User: An exposed phenylalanine sits at the centre of this site on a PbsX-like transcriptional regulator from Alcanivoracaceae. The binder is an 87-residue minibinder.

Target sequence: MKNPKQLIGQRISLLRRARHLTQNDLAEGVGVDSRHISRLETGKYFPSLDTLVTMSKVLGVELQEFFLFPSVETESEMREALVAIAEEAPEPVLREILSFARNQLAQRRGAD

Starting binder: GAAEEAARQERVAGRLLILFLQFGYAMRRKPGSPEAIRLAREIRAEFKKVTDDRIFRDLMEILRALLREGAEAVARDRRRFKRERGD

Modelled complex:
Amino acid sequence: MKNPKQLIGQRISLLRRARHLTQNDLAEGVGVDSRHISRLETGKYFPSLDTLVTMSKVLGVELQEFFLFPSVETESEMREALVAIAEEAPEPVLREILSFARNQLAQRRGAD
Amino acid sequence: GAAEEAARQERVAGRLLILFLQFGYAMRRKPGSPEAIRLAREIRAEFKKVTDDRIFRDLMEILRALLREGAEAVARDRRRFKRERGD
């Protein structure tokens, strides 16, 4: 089982990045030092309920989003789903999917 | 006193937040698993210790969402199995 501090930190980071906010942006909105956000996201501390409530308002998400993990497919299921989408998607949709995927992969190499 | 009770309630809330996280994660991987069921029971027992009204309200919203997601996940699995057998 993963460390709860690491789990919640990963969740915070995911939600923040989905909103296209930097750690500093989130810290400013919450009213804390950006180092505090960094430590929460890297699993150094577990956030209090009050901190999560404030973060939810800044991020524009419901409080429960920090605790909900949408059903995720296994790697095999994800691969099967992508094949099915590719077989059925119209060309313009397929181009958009490919563009997004290639951009994401390029960003990971540059950000890592 | 009041400060001691507030601190006790914050500790109860902290334990529940960890349990909620673990439960949500377990439900993502395998709804209805023995781990998810055990965590649900632990959540129920710990939740009885919550007496602060604001903490109760916030935690109850999280719990309701977790239970709703769990029920929907089970229902999706049952519909999927039914389609695969009945179609």

How do the two fit together?

Model: That phenylalanine is target F67, and the binder surrounds it with L17, F20 and L21 from helix 1 and I62 and L66 from helix 3. Helix 1 also covers target P4, F46 and F69. Helix 3 lies across target L49, L63 and L68, and its R54 forms a salt bridge with target D50. All structures and binding outcomes here are computed, not measured. Each design is compared with the parent sequence, meaning the best one so far, and substitutions always refer to the binder.

User: What does L21F do?

Model: Predicted affinity falls. Binder L21 sits among target P4, I8, F46, F67 and F69. Phenylalanine keeps those neighbours and adds target L7, but binder I18 loses touch with target P4. The ring suits the hydrophobic surroundings chemically, yet may be too bulky to let helix 1 settle. Leucine stays.

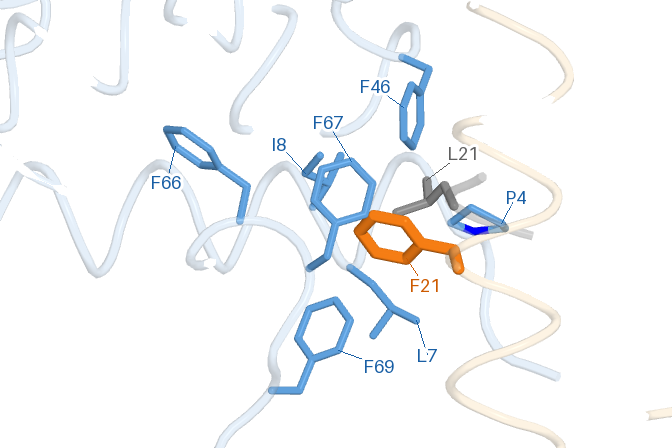
L21F among target P4, L7, I8, F46, F67 and F69, with the old side chain gray, the new one orange and target residues blue. Each close-up shows one of several predicted models, with close polar atoms joined by dashes; the text follows the consensus of the predictions, so the two can differ.

User: What about L17I with D58W?

Model: The predicted effect is strongly negative. In the parent sequence, L17 rests against target F46, L49 and F67, and D58 against target L49 and L63. This design has no reliably modelled placement, so its contacts are unknown and neither substitution can be singled out. Both are dropped.

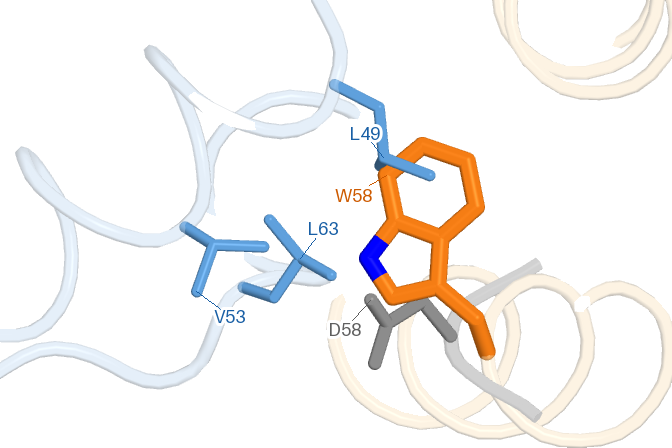
D58W overlaid on the parent's pose, beside target L49, V53 and L63.

User: And G24W with D58W?

Model: Predicted affinity decreases sharply, again without a dependable pose, and neither is kept. Binder G24 in helix 1 only grazes target F67 and F69, and tryptophan would need far more room. D58W is a suspect because it appears in both designs, but it is never tested alone.

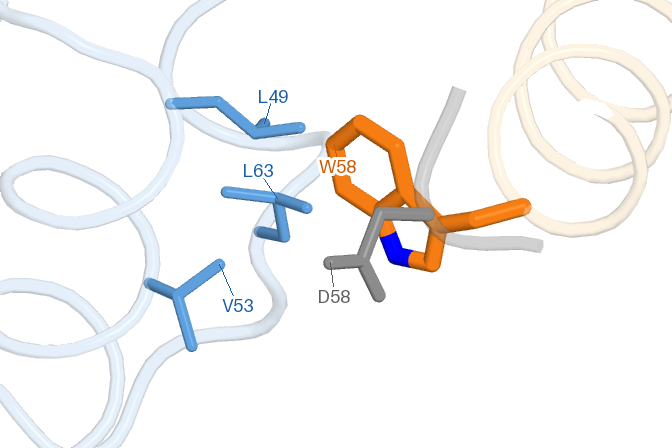
D58W from the G24W, D58W design, placed on the parent's pose near target L49, V53 and L63.

User: How does L21A fare?

Model: It is expected to enhance affinity. Alanine gives up target I8 but still meets target P4, F46, F67 and F69. Meanwhile, binder L17 gains target L52, and binder R28 gains a hydrogen bond to the backbone of target F69. A smaller side chain plausibly lets the whole helix seat more closely. This design becomes the parent sequence.

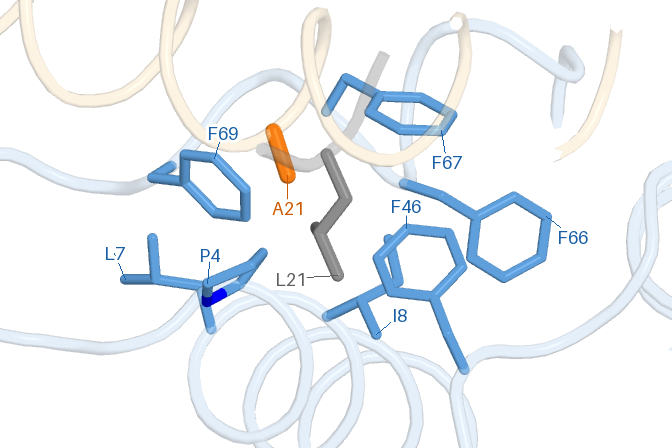
L21A with target P4, L7, I8, F46, F67 and F69.

User: What happens with Y25Q and G86R?

Model: The modelled interaction gets weaker, so neither carries forward. Binder Y25 in helix 1 lies against target K2, L7 and F69, whereas glutamine meets target M1 and L7. Binder position 86 is in a loop and makes no lasting target contact as either residue. Losing the aromatic contact with target F69 is therefore the likelier cause.

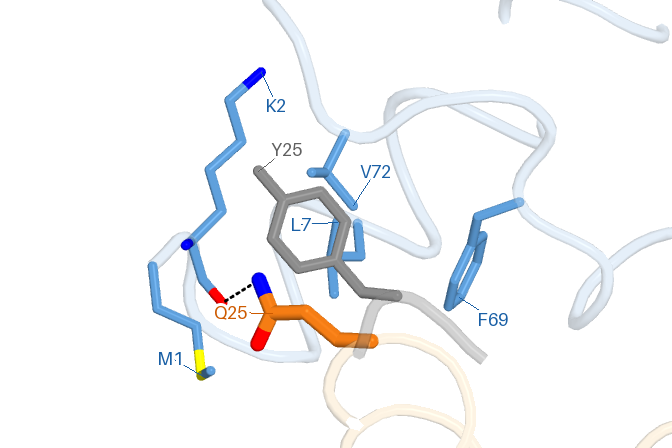
Y25Q near target M1, K2, L7, F69 and V72.

User: What about E69Q?

Model: Predicted affinity is essentially unchanged. Binder E69 in helix 3 brushes target L68, and the neutral glutamine sits against it more fully. That extra contact brings no clear benefit, so the parent sequence keeps glutamate.

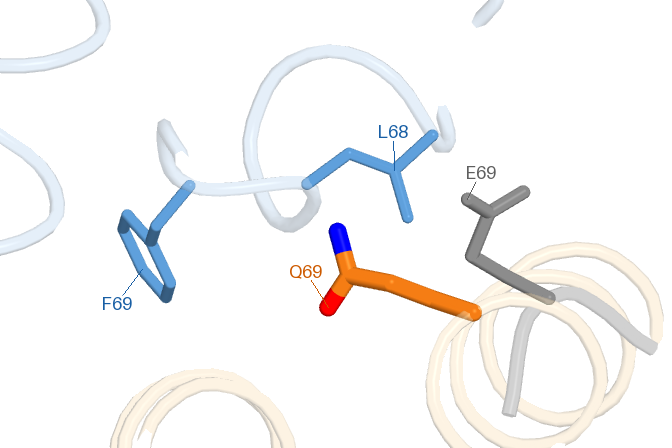
Binder E69Q beside target L68 and F69.

User: And R28A together with L66I?

Model: Predicted affinity rises. Binder R28 hydrogen-bonds to the backbone of target F69 and touches target S71; alanine gives up both and rests against target F69. Next door, binder R29 gains a hydrogen bond to the backbone of target P70. Leucine and isoleucine at binder position 66 both contact target F67. Removing one long arginine may give its neighbour access to the target loop, though the two substitutions are not separated. Both enter the parent sequence.

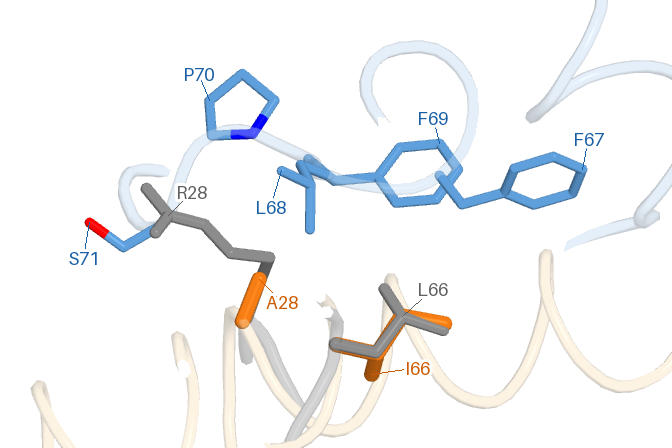
R28A and L66I along target F67, L68, F69, P70 and S71.

User: What do Y25E and R29Q do?

Model: They are expected to reduce affinity greatly. Glutamate at binder position 25 loses target K2 and places a charge against the hydrophobic target L7 and F69. In the parent sequence, R29 hydrogen-bonds to the backbones of target P70 and V72, touches target S71 and forms a salt bridge with target E77. The shorter, uncharged glutamine only skims target V72. The binder also shifts, and its Q22 leaves target M1. Both substitutions plausibly contribute, and neither is kept.

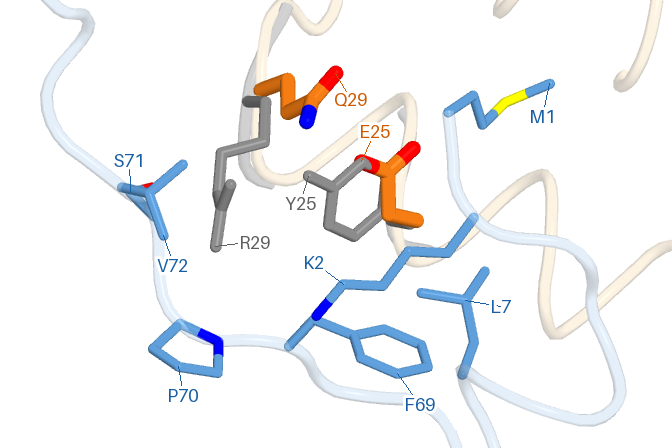
Y25E and R29Q with target K2, L7, F69, P70, S71 and V72.

User: How about Y25Q with A28Q?

Model: The predicted effect is negative. Binder Q25 again contacts target M1 and L7, while Q28 trades alanine's contact with target F69 for target S71. Both positions thus leave target F69, and binder R29 loses its hydrogen bond to target P70. This suggests that the target's ring is better served by nonpolar neighbours. The parent sequence stands.

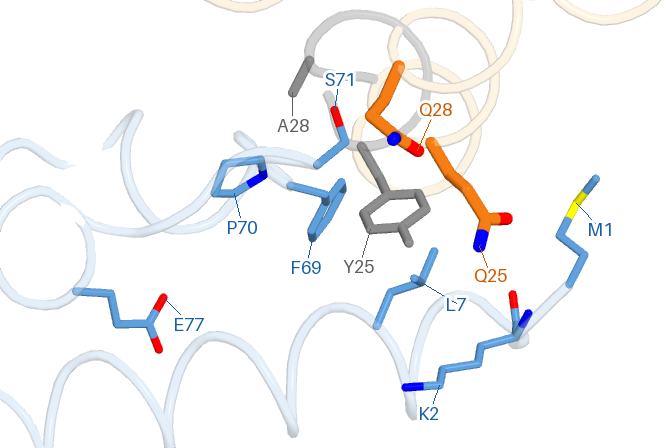
Y25Q and A28Q near target M1, L7, F69, P70 and S71.

User: And Y25I with R54H?

Model: Predicted affinity falls steeply. Isoleucine keeps target L7 and F69 but loses target K2, and histidine, shorter than arginine and mostly neutral, loses the salt bridge to target D50. The binder moves, separating its Q22 from target M1 and its A28 from target F69, and breaking the hydrogen bond from its R29 to target P70. Loosening two ends of the interface together may explain the size of the loss. Neither is retained.

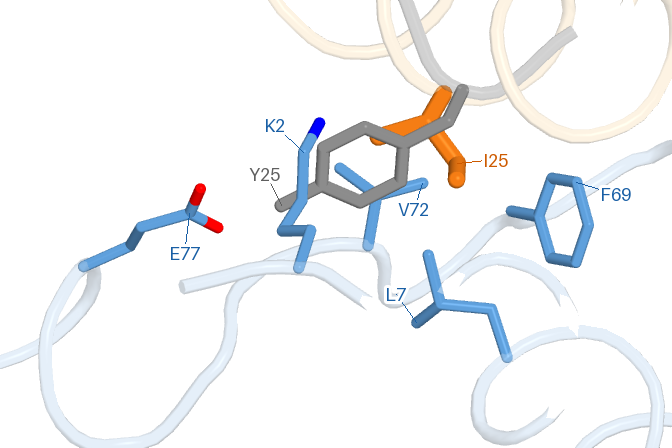
Y25I beside target K2, L7, F69, V72 and E77.

User: What comes of A21V and I62G?

Model: The modelled interaction gets much weaker, and no trustworthy pose emerges. In the parent sequence, A21 faces target P4, F46 and F67, while I62 covers target L63, Q64 and F67. Branched valine may crowd the first site, and glycine removes a hydrophobic side chain and tends to destabilize helices. Either could be responsible, and both are set aside.

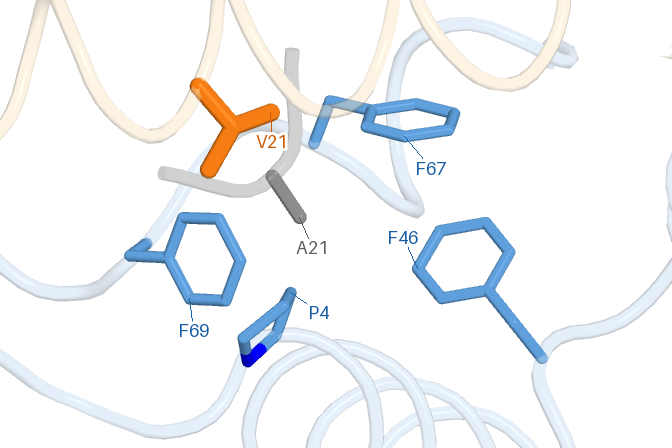
A21V superposed on the parent's pose, with target P4, F46, F67 and F69.

User: What about I18P with R29Q?

Model: Predicted affinity decreases greatly, leaving the parent sequence as it is. Proline still touches target P4 and F46, as isoleucine does, but lacks the backbone NH that a regular helix needs. Glutamine again forfeits arginine's hydrogen bonds and salt bridge, only grazing target P70 and V72. The binder changes position, and its L17 loses target L52. A distorted helix and a lost polar anchor probably both count.

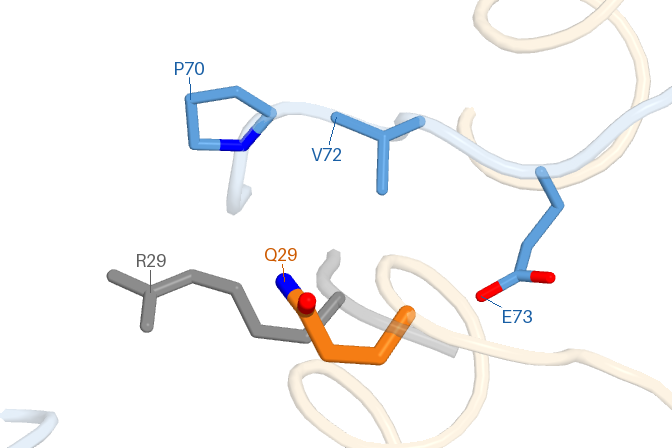
R29Q near target P70, V72 and E73, with the parent binder overlaid on the new pose.

User: How do D58L and E69Q fare?

Model: Predicted affinity increases. Leucine meets the same target residues as aspartate, L49 and L63, but offers them a nonpolar surface in place of a charge. Binder Q69 keeps the contact with target L68 and adds a hydrogen bond to the backbone of target F69. E69Q alone is neutral in an earlier parent sequence, which points toward D58L, although the new hydrogen bond may also help. Both are carried forward.

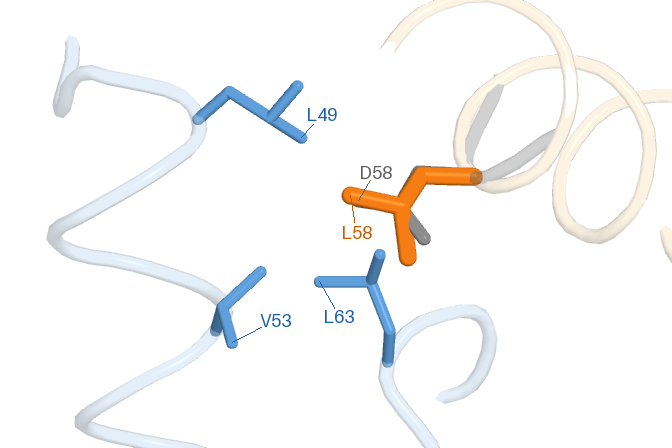
D58L against target L49, V53 and L63.

User: What does L17P do?

Model: It is expected to reduce affinity. Binder L17 spans target F46, L49, L52 and F67, while proline reaches only target F46. The salt bridge from binder R54 to target D50 also disappears. Lost hydrophobic coverage, perhaps with strain in helix 1, is the likely reason. Leucine stays.

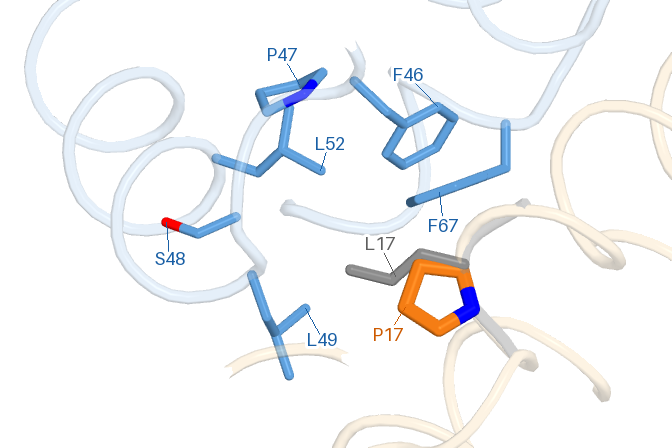
L17P among target F46, P47, S48, L49, L52 and F67.

User: And A21L with E35A?

Model: Predicted affinity falls, and neither is adopted. Leucine adds target L7, I8 and F69 to alanine's contacts, yet binder R29 loses its bonds to target V72 and E77, and binder I66 leaves target F67. In helix 2, E35A removes a contact with target M1, which may contribute. The result agrees with the earlier comparison of leucine and alanine: local bulk seems to cost contacts elsewhere.

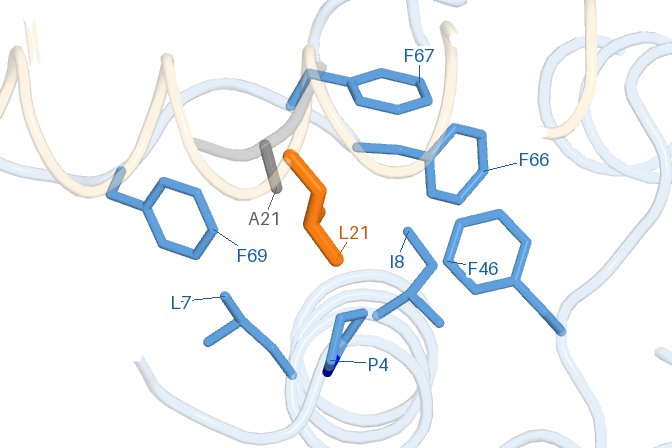
A21L surrounded by target P4, L7, I8, F46, F67 and F69.

User: What about A21G?

Model: The modelled interaction gets weaker. Alanine's methyl group fits against target P4, F46 and F67, whereas glycine makes only glancing contact with target L7, I8, F67 and F69. The binder slides, and its R29 loses the bonds to target V72 and E77. The methyl may both locate and stiffen the helix, and alanine remains.

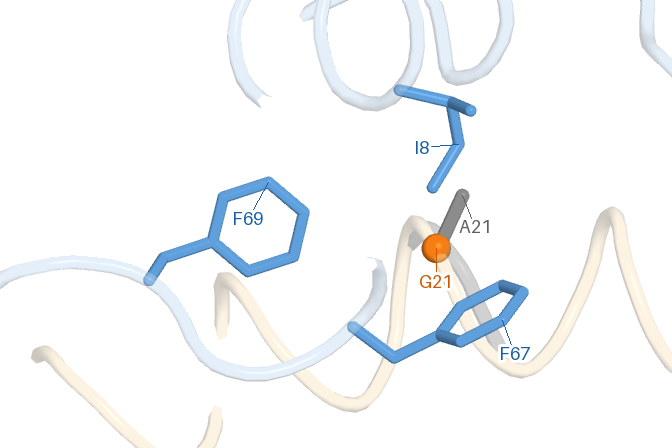
A21G near target I8, F67 and F69, with the parent binder placed on the new pose.

User: How does E61Q fare?

Model: The predicted effect is neutral. Binder E61 in helix 3 hardly reaches target Q64, while glutamine hydrogen-bonds to it. Such a bond competes with water, which may be why it adds so little. The parent sequence keeps E61.

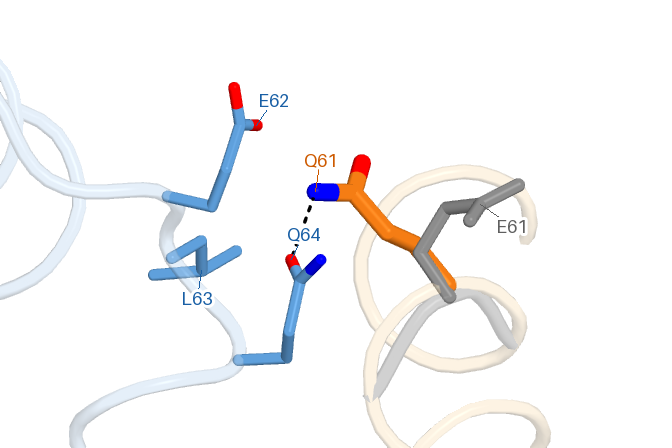
E61Q beside target E62, L63 and Q64, with the parent binder superposed on the new pose.

User: And I18V with L58H?

Model: Predicted affinity stays about level, so neither is taken up. Valine preserves the contacts with target P4 and F46. Histidine keeps target L49 and L63 and adds target V53. Both positions appear to tolerate these replacements, though opposing effects could be cancelling.

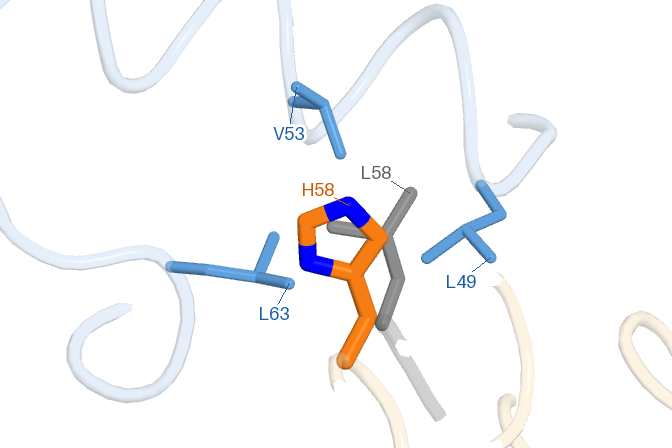
L58H with target L49, V53 and L63.

User: Which design is best overall?

Model: The one carrying L21A, R28A, D58L, L66I and E69Q. Its predicted affinity is far above that of the start, and its interface is modelled with confidence.

Final binder: GAAEEAARQERVAGRLLILFAQFGYAMARKPGSPEAIRLAREIRAEFKKVTDDRIFRLLMEILRAILRQGAEAVARDRRRFKRERGD

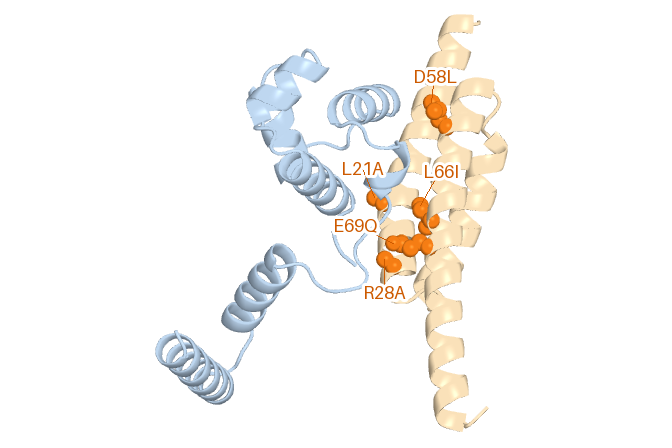
The final complex, with the target pale blue, the binder pale orange and side chains that differ from the start as orange spheres.

User: What does this target want from a binder?

Model: The predictions favor a close hydrophobic fit around target F67 and F46, supplied by binder L17, I18, F20, I62 and I66. At binder position 21 they favor alanine over both larger residues and glycine. Target L49 and L63 appear to suit an uncharged, medium-sized residue at binder position 58, while target F69 pairs well with aromatic Y25 and small A28 on the binder.

Around that core, the favored design has an arginine at each end: binder R29 for target E77 and the backbones of target P70 and V72, and binder R54 for target D50. Much of this rests on paired substitutions, so individual contributions are less certain than at position 21. The predictions disfavor designs that put proline in helix 1, tryptophan at binder position 58 or glycine at 62, and those that replace Y25 or either of these arginines. They give no reason to add bulk for the sake of local contacts when the rest of the interface loosens as a result.